The target is an XRE family transcriptional regulator from an unclassified Caudoviricetes virus, possibly just one domain of the protein: MTKKHNIKIELEEMMWKRRIKSVNQLSKMTGLARTTITRILKGEAEQISFETLEKLCDVLQCDVADLIVRRKDEVS

The starting binder is an antibody Fv: VH: EVQLVESGGGLVKPGGSLKLSCAASGFTSKYNWASWVRQSPEKRLEWVATIFSIAGIIYYPDSVKGRFTISRDNAKNTLYLQMSSLRSDDTAIYYCTRYDIKSPDKEYWGQGTILTVSS VL: DIVVTQSPKFMSTSAGDRVSITCKARQDVNGFLNWYQQKPGQSPKLLIYRASTRHTGVPDRFTGSGSGTDFTLTISSVQSEDVADYFCQQEYIDTLTFGAGTKLELK

The two are predicted to dock like this:
Amino acid sequence: MTKKHNIKIELEEMMWKRRIKSVNQLSKMTGLARTTITRILKGEAEQISFETLEKLCDVLQCDVADLIVRRKDEVS
Amino acid sequence: EVQLVESGGGLVKPGGSLKLSCAASGFTSKYNWASWVRQSPEKRLEWVATIFSIAGIIYYPDSVKGRFTISRDNAKNTLYLQMSSLRSDDTAIYYCTRYDIKSPDKEYWGQGTILTVSS
Amino acid sequence: DIVVTQSPKFMSTSAGDRVSITCKARQDVNGFLNWYQQKPGQSPKLLIYRASTRHTGVPDRFTGSGSGTDFTLTISSVQSEDVADYFCQQEYIDTLTFGAGTKLELK
């Protein structure tokens, strides 16, 4: 699937910054299903609930704006 | 200033039990990892327990599983290690360590408390 | 558990020398490899985490590198205050493991 838009969830980068090593670890920390996290990491999630955002931001200790980013397109 | 202070070490006979404490001051993080790490007389480092501040996440290596229990009291900002069925190869300096998940570049260590298991 | 093997066990060098310590994991640790320094009579202290990121306050002469299973700590110009034991440690899986350590001495 190659859907494209300018909005990205920087979950993999935030996990790296916080020394969080796996989907399984983040799932246990947040209480979110592994499949929910995996879909976000794969870019397959087209919707995200406020509850999911709050759990992620609480555990990652970040703001929503750190996690959901409108990126400038770079075509090269 | 963040300080971690371990206490409760001592001399124990094989098969005995002991509870270690690690009091934190200046550490106010709600979301943090805390661990116990021991160092043998031969200077080998071994991790022995990890707990996350919420969600009941706890990990142990096989070497201590079933004998050691990590716990925490958030109101006292204190980490515990309950040890039972102690053996001579549990003799070590026991360190506590913590870091705030927001600040993984600032990992704190205590000065250690000495456990000696000897007949 | 992921065994990590560290070499050398002992290193004797002169001030100003460039030195390297290697750490080999038995399996891919996806960059979750840390380096610790322990000076005589002190607790261990984190130098490098995530293979190459310096802990707060660590001088630029300490560099972590590597990926997959092979990792290196390099000290570009050894200072007298760098006399210590050095340990690598993986944190990729739920169980953490340390290398056996490298003792760095000055001649």

The site takes in the target's helical residues Trp16, Lys17, Arg18, Gln25, Lys28, Met29, Asp58 and Val59, along with Arg19, Ile20, Lys21 and Gln61 in loops. Binder residues are labelled VH or VL and numbered sequentially along each chain, not by an antibody scheme. Every structure and outcome here comes from computational prediction, not measurement.

## VL Val29→Ile

Does a slightly larger side chain in CDR-L1 matter? With VL Val29→Ile, predicted affinity is essentially unchanged. Neither residue makes steady contact with the target, so the starting design remains the baseline, the best so far on which each new design is built.

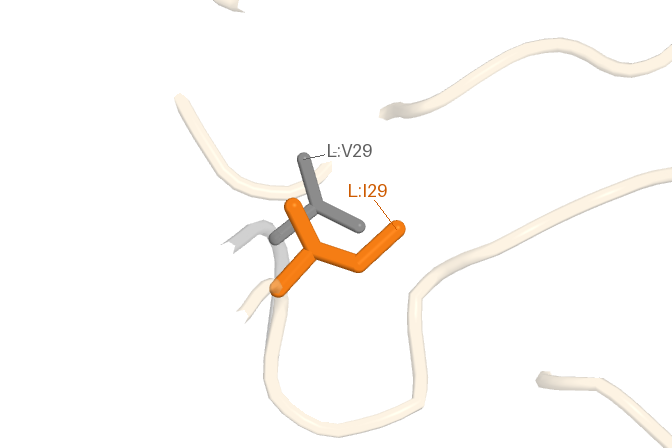
VL Val29→Ile, with the old side chain in gray and the new in orange; target residues, blue in the close-ups, are too distant to appear here. Only one of the repeated predictions is pictured each time, with dashes for its possible hydrogen bonds; a bond that most other predictions lack is treated as absent in the text.

## VH Tyr99→Arg

Can arginine replace an aromatic ring in CDR-H3? VH Tyr99→Arg is predicted to be severely damaging. The tyrosine rests against target Arg19, whereas the new design cannot be placed reliably on the target. Trading a ring for a positive charge beside another positive charge is a plausible cause.

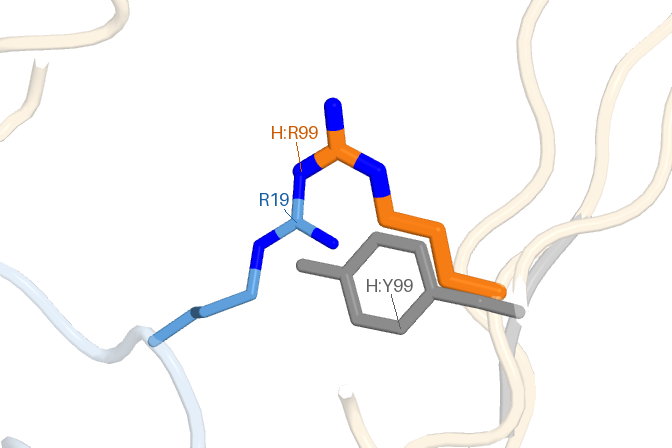
VH Tyr99→Arg, laid onto the baseline's pose, with target Arg19.

## VH Pro104→Arg

What about arginine further along the loop? Predicted affinity falls steeply with VH Pro104→Arg. The proline lies against target Arg19 and hydrogen-bonds to it through the backbone; after the substitution, no trustworthy binding arrangement emerges. Proline's rigidity may hold that backbone in position, and the added charge may also repel Arg19.

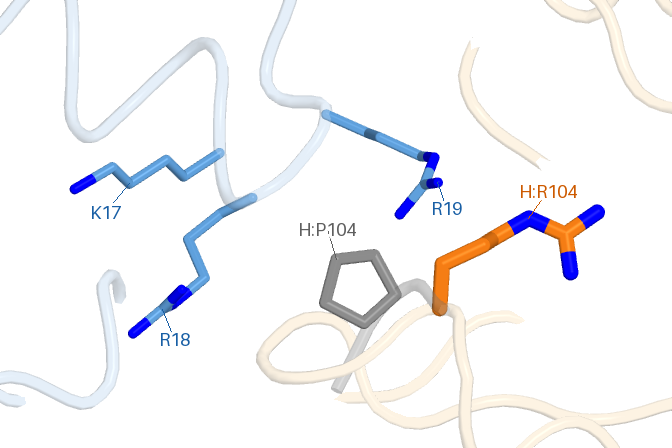
VH Pro104→Arg beside target Lys17, Arg18 and Arg19.

## VL Phe32→Leu

How does VL Phe32→Leu, an exchange of one hydrophobic residue for another, fare? The modelled interface deteriorates badly. This CDR-L1 phenylalanine touches target Trp16, Arg19, Ile20 and Lys21, and with leucine the position of the binder becomes uncertain. The broad, flat ring probably covers this surface in a way a smaller, branched side chain cannot.

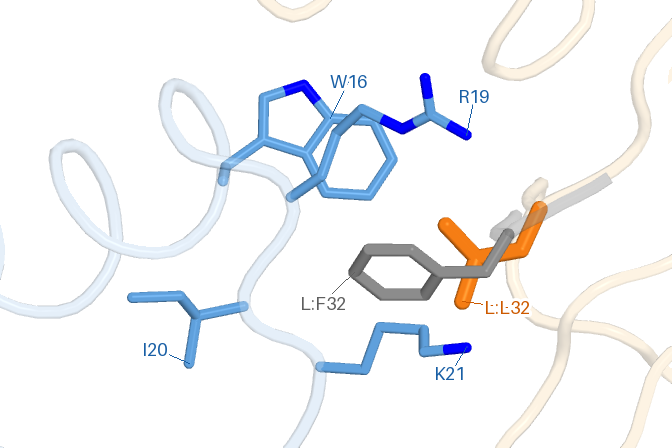
VL Phe32→Leu with target Trp16, Arg19, Ile20 and Lys21.

## VH Phe52→Tyr

What does an added hydroxyl do in CDR-H2? VH Phe52→Tyr is predicted to be damaging. Both rings sit against target Met29, but elsewhere VH Tyr31 loses its contact with target Val59. The polar group may fit poorly beside methionine and nudge the neighbouring loop.

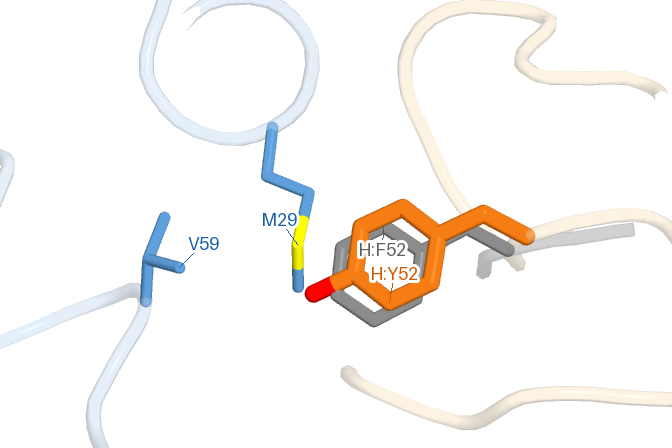
VH Phe52→Tyr with target Met29 and Val59.

## VH Glu107→Gln

What happens when VH Glu107→Gln removes a charge but keeps the shape? Predicted affinity falls. The CDR-H3 glutamate forms a salt bridge with target Arg19, while glutamine offers a neutral hydrogen bond. Since the contact survives, the charge itself appears to matter.

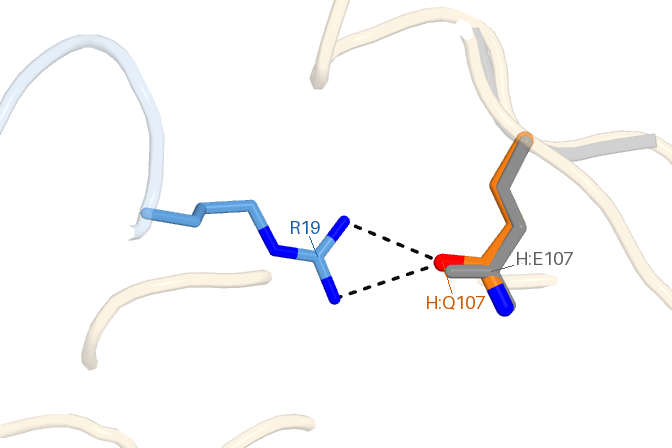
VH Glu107→Gln next to target Arg19.

## VH Ile54→Pro

How does CDR-H2 respond to a proline? With VH Ile54→Pro, the modelled interface improves, and this design becomes the baseline. Neither residue touches the target consistently, although in the other chain VL Tyr92 gains a contact with target Lys21. The local contacts do not explain the gain. Proline restricts the backbone and might steady a useful loop shape.

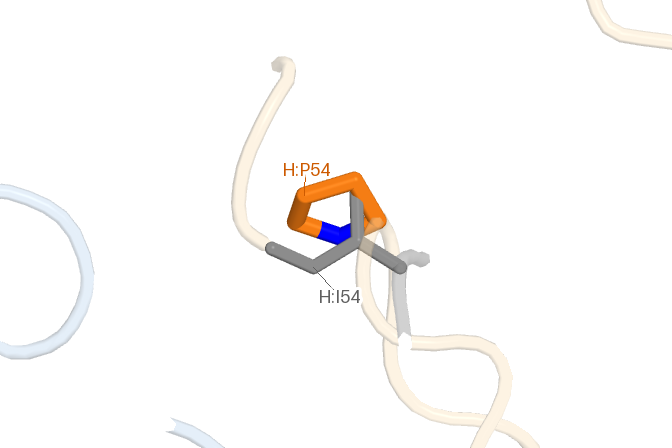
VH Ile54→Pro, with no target residue near enough to draw.

## VH Tyr99→Gln

Would a neutral, polar side chain suit VH position 99? Predicted affinity falls with VH Tyr99→Gln. Glutamine still lies against target Arg19, while nearby VH Ile101 exchanges its contact with target Ile20 for one with Leu60. An aromatic face can attract arginine through a cation–π interaction, which may be what the amide fails to replace.

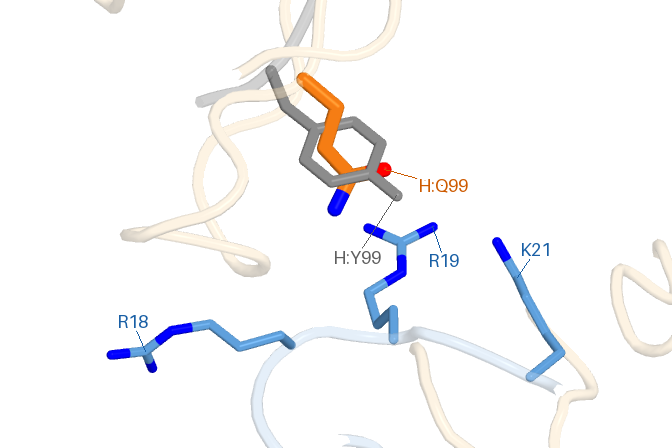
VH Tyr99→Gln with target Arg18, Arg19 and Lys21.

## VL Ile93→Thr

What does a smaller, more polar residue do in CDR-L3? VL Ile93→Thr is predicted to be advantageous, and it joins VH Pro54 in the baseline. Isoleucine only grazes target Lys21, whereas threonine makes a backbone hydrogen bond to it. In exchange, VL Glu91 loses its salt bridge and packing with that lysine, and VL Tyr92 loses its contact too. The benefit may therefore reflect a rearrangement around Lys21 more than any single bond.

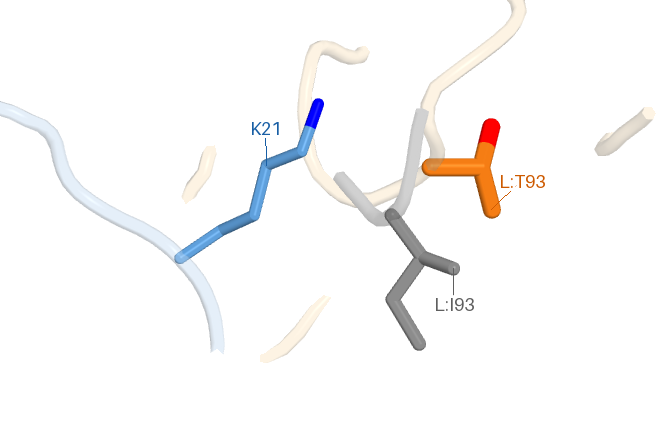
VL Ile93→Thr beside target Lys21.

## VH Tyr59→Leu

Is the ring at VH position 59 needed? VH Tyr59→Leu is predicted to be tolerated, with no clear gain, so the baseline keeps tyrosine. That residue only brushes target Gln25 and Lys28, and leucine makes no lasting contact. There seems to be little to lose here.

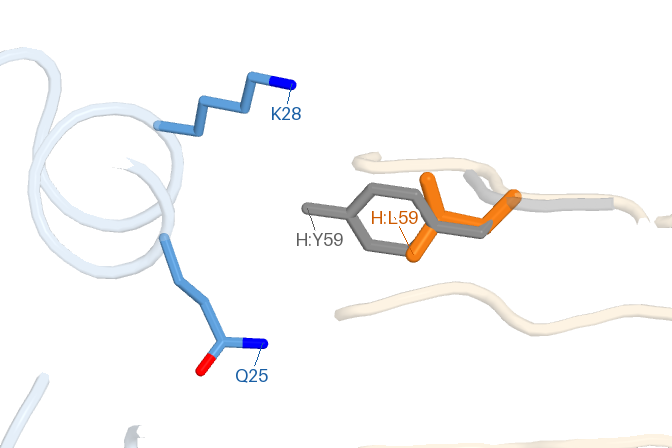
VH Tyr59→Leu with target Gln25 and Lys28.

## VH Tyr99→Gly

What if VH position 99 has no side chain at all? The modelled interface deteriorates sharply with VH Tyr99→Gly. The ring that meets target Arg19 is gone, and the prediction no longer settles on a reliable complex. Glycine probably leaves a gap and may loosen CDR-H3 as well.

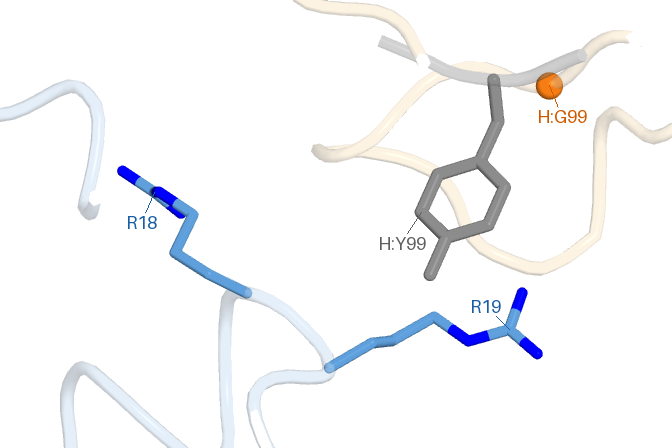
VH Tyr99→Gly near target Arg18 and Arg19.

## VH Tyr99→Lys

Could lysine's long chain fill the same space? VH Tyr99→Lys is predicted to be highly damaging. Like tyrosine, lysine contacts target Arg19, but it brings a positive charge close to the arginine's own. VH Ile101 again shifts from target Ile20 to Leu60, and VL Tyr92 regains its contact with target Lys21. Repulsion on top of the missing ring would explain why both basic substitutions cost so much.

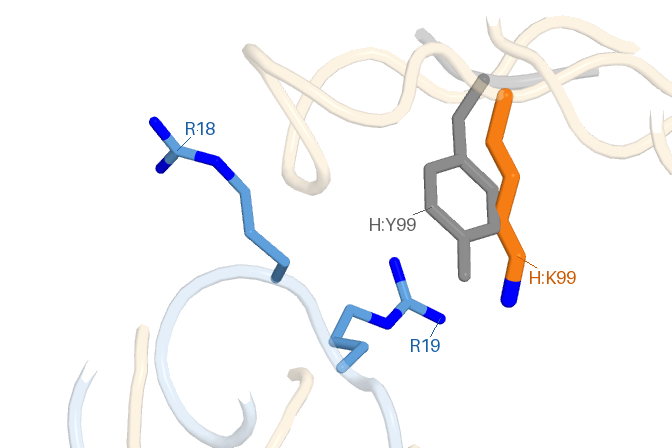
VH Tyr99→Lys with target Arg18 and Arg19.

## VH Ala55→Phe

What does more hydrophobic bulk bring to CDR-H2? With VH Ala55→Phe, predicted affinity falls. Alanine already touches target Met29 in the baseline, and phenylalanine does the same without finding another partner. Crowding is possible, but the contacts show no clear cause.

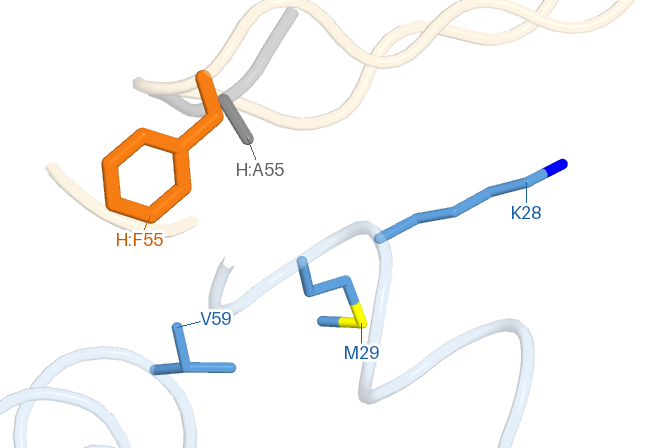
VH Ala55→Phe with target Lys28, Met29 and Val59.

## VH Phe52→Pro

How does a second proline in this loop fare? Predicted affinity falls a long way with VH Phe52→Pro. Where the ring presses against target Met29, proline only skims it and Gln25. VH Ala55 and VH Ile57 also lose Met29, the latter picking up target Asn24 and Gln25, and VH Ile101 loses target Ile20. The phenylalanine seems to help organize the packing around the methionine, though proline may also distort the backbone.

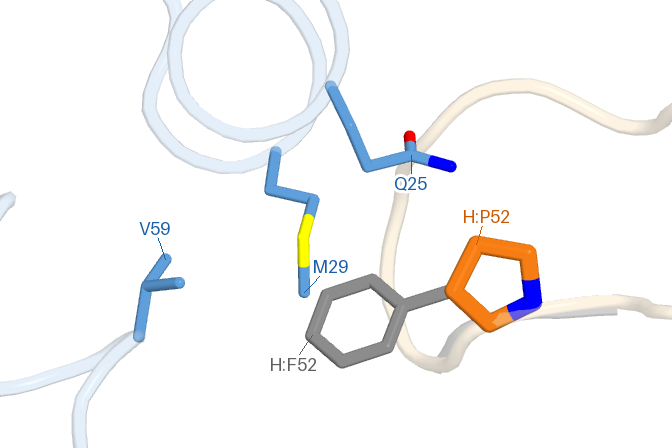
VH Phe52→Pro with target Gln25, Met29 and Val59.

## VH Tyr59→Trp

Does a larger ring at VH position 59 change anything? Predicted affinity holds about level with VH Tyr59→Trp, and the baseline stands. Tryptophan makes the same glancing contact with target Gln25 and Lys28 as tyrosine. VH Ala55 and VH Ile57 lose touch with target Met29 at no evident cost, suggesting that those contacts are secondary.

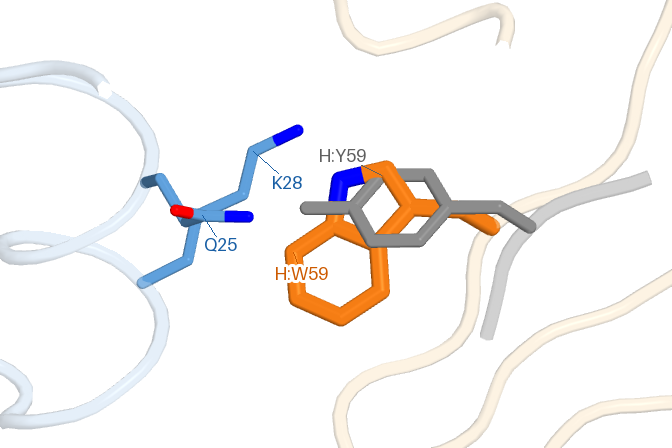
VH Tyr59→Trp beside target Gln25 and Lys28.

## What the predictions favor

The best design combines VH Ile54→Pro/VL Ile93→Thr. Its modelled interface is greatly improved over the start, and is predicted with moderate confidence.

Its sequence is: VH: EVQLVESGGGLVKPGGSLKLSCAASGFTSKYNWASWVRQSPEKRLEWVATIFSPAGIIYYPDSVKGRFTISRDNAKNTLYLQMSSLRSDDTAIYYCTRYDIKSPDKEYWGQGTILTVSS VL: DIVVTQSPKFMSTSAGDRVSITCKARQDVNGFLNWYQQKPGQSPKLLIYRASTRHTGVPDRFTGSGSGTDFTLTISSVQSEDVADYFCQQEYTDTLTFGAGTKLELK

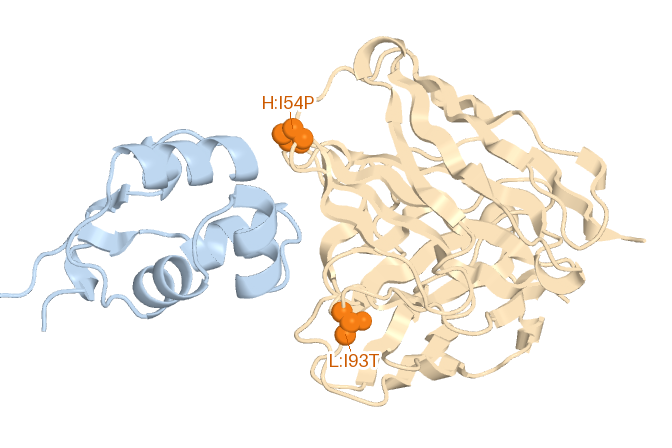
The whole final complex, with the target in pale blue, the binder in pale orange and the side chains of VH Pro54 and VL Thr93 as orange spheres.

Above all, the predictions favor surrounding target Arg19 with aromatic and acidic side chains. VH Tyr99, VL Phe32 and VL Tyr49 supply rings, VH Glu107 and VL Glu91 supply salt bridges, and VH Pro104 adds a backbone hydrogen bond. Of these, VL Tyr49 and VL Glu91 are untested by substitution.

Target Met29 is best served by a hydrophobic patch, with phenylalanine at VH 52 and a small alanine at VH 55, alongside VH Trp33 and VH Ile57. Target Lys21 takes polar partners: in the final model, backbone hydrogen bonds from VL Glu91 and VL Thr93 and a salt bridge from VL Asp94. Proline is favored at VH 54 despite making no steady contact, while VL 29 and VH 59 are indifferent to the substitutions tried.

The predictions argue against adding positive charge or removing negative charge beside target Arg19, giving up the rings at VH 52, VH 99 or VL 32, and enlarging VH 52 or VH 55 next to target Met29.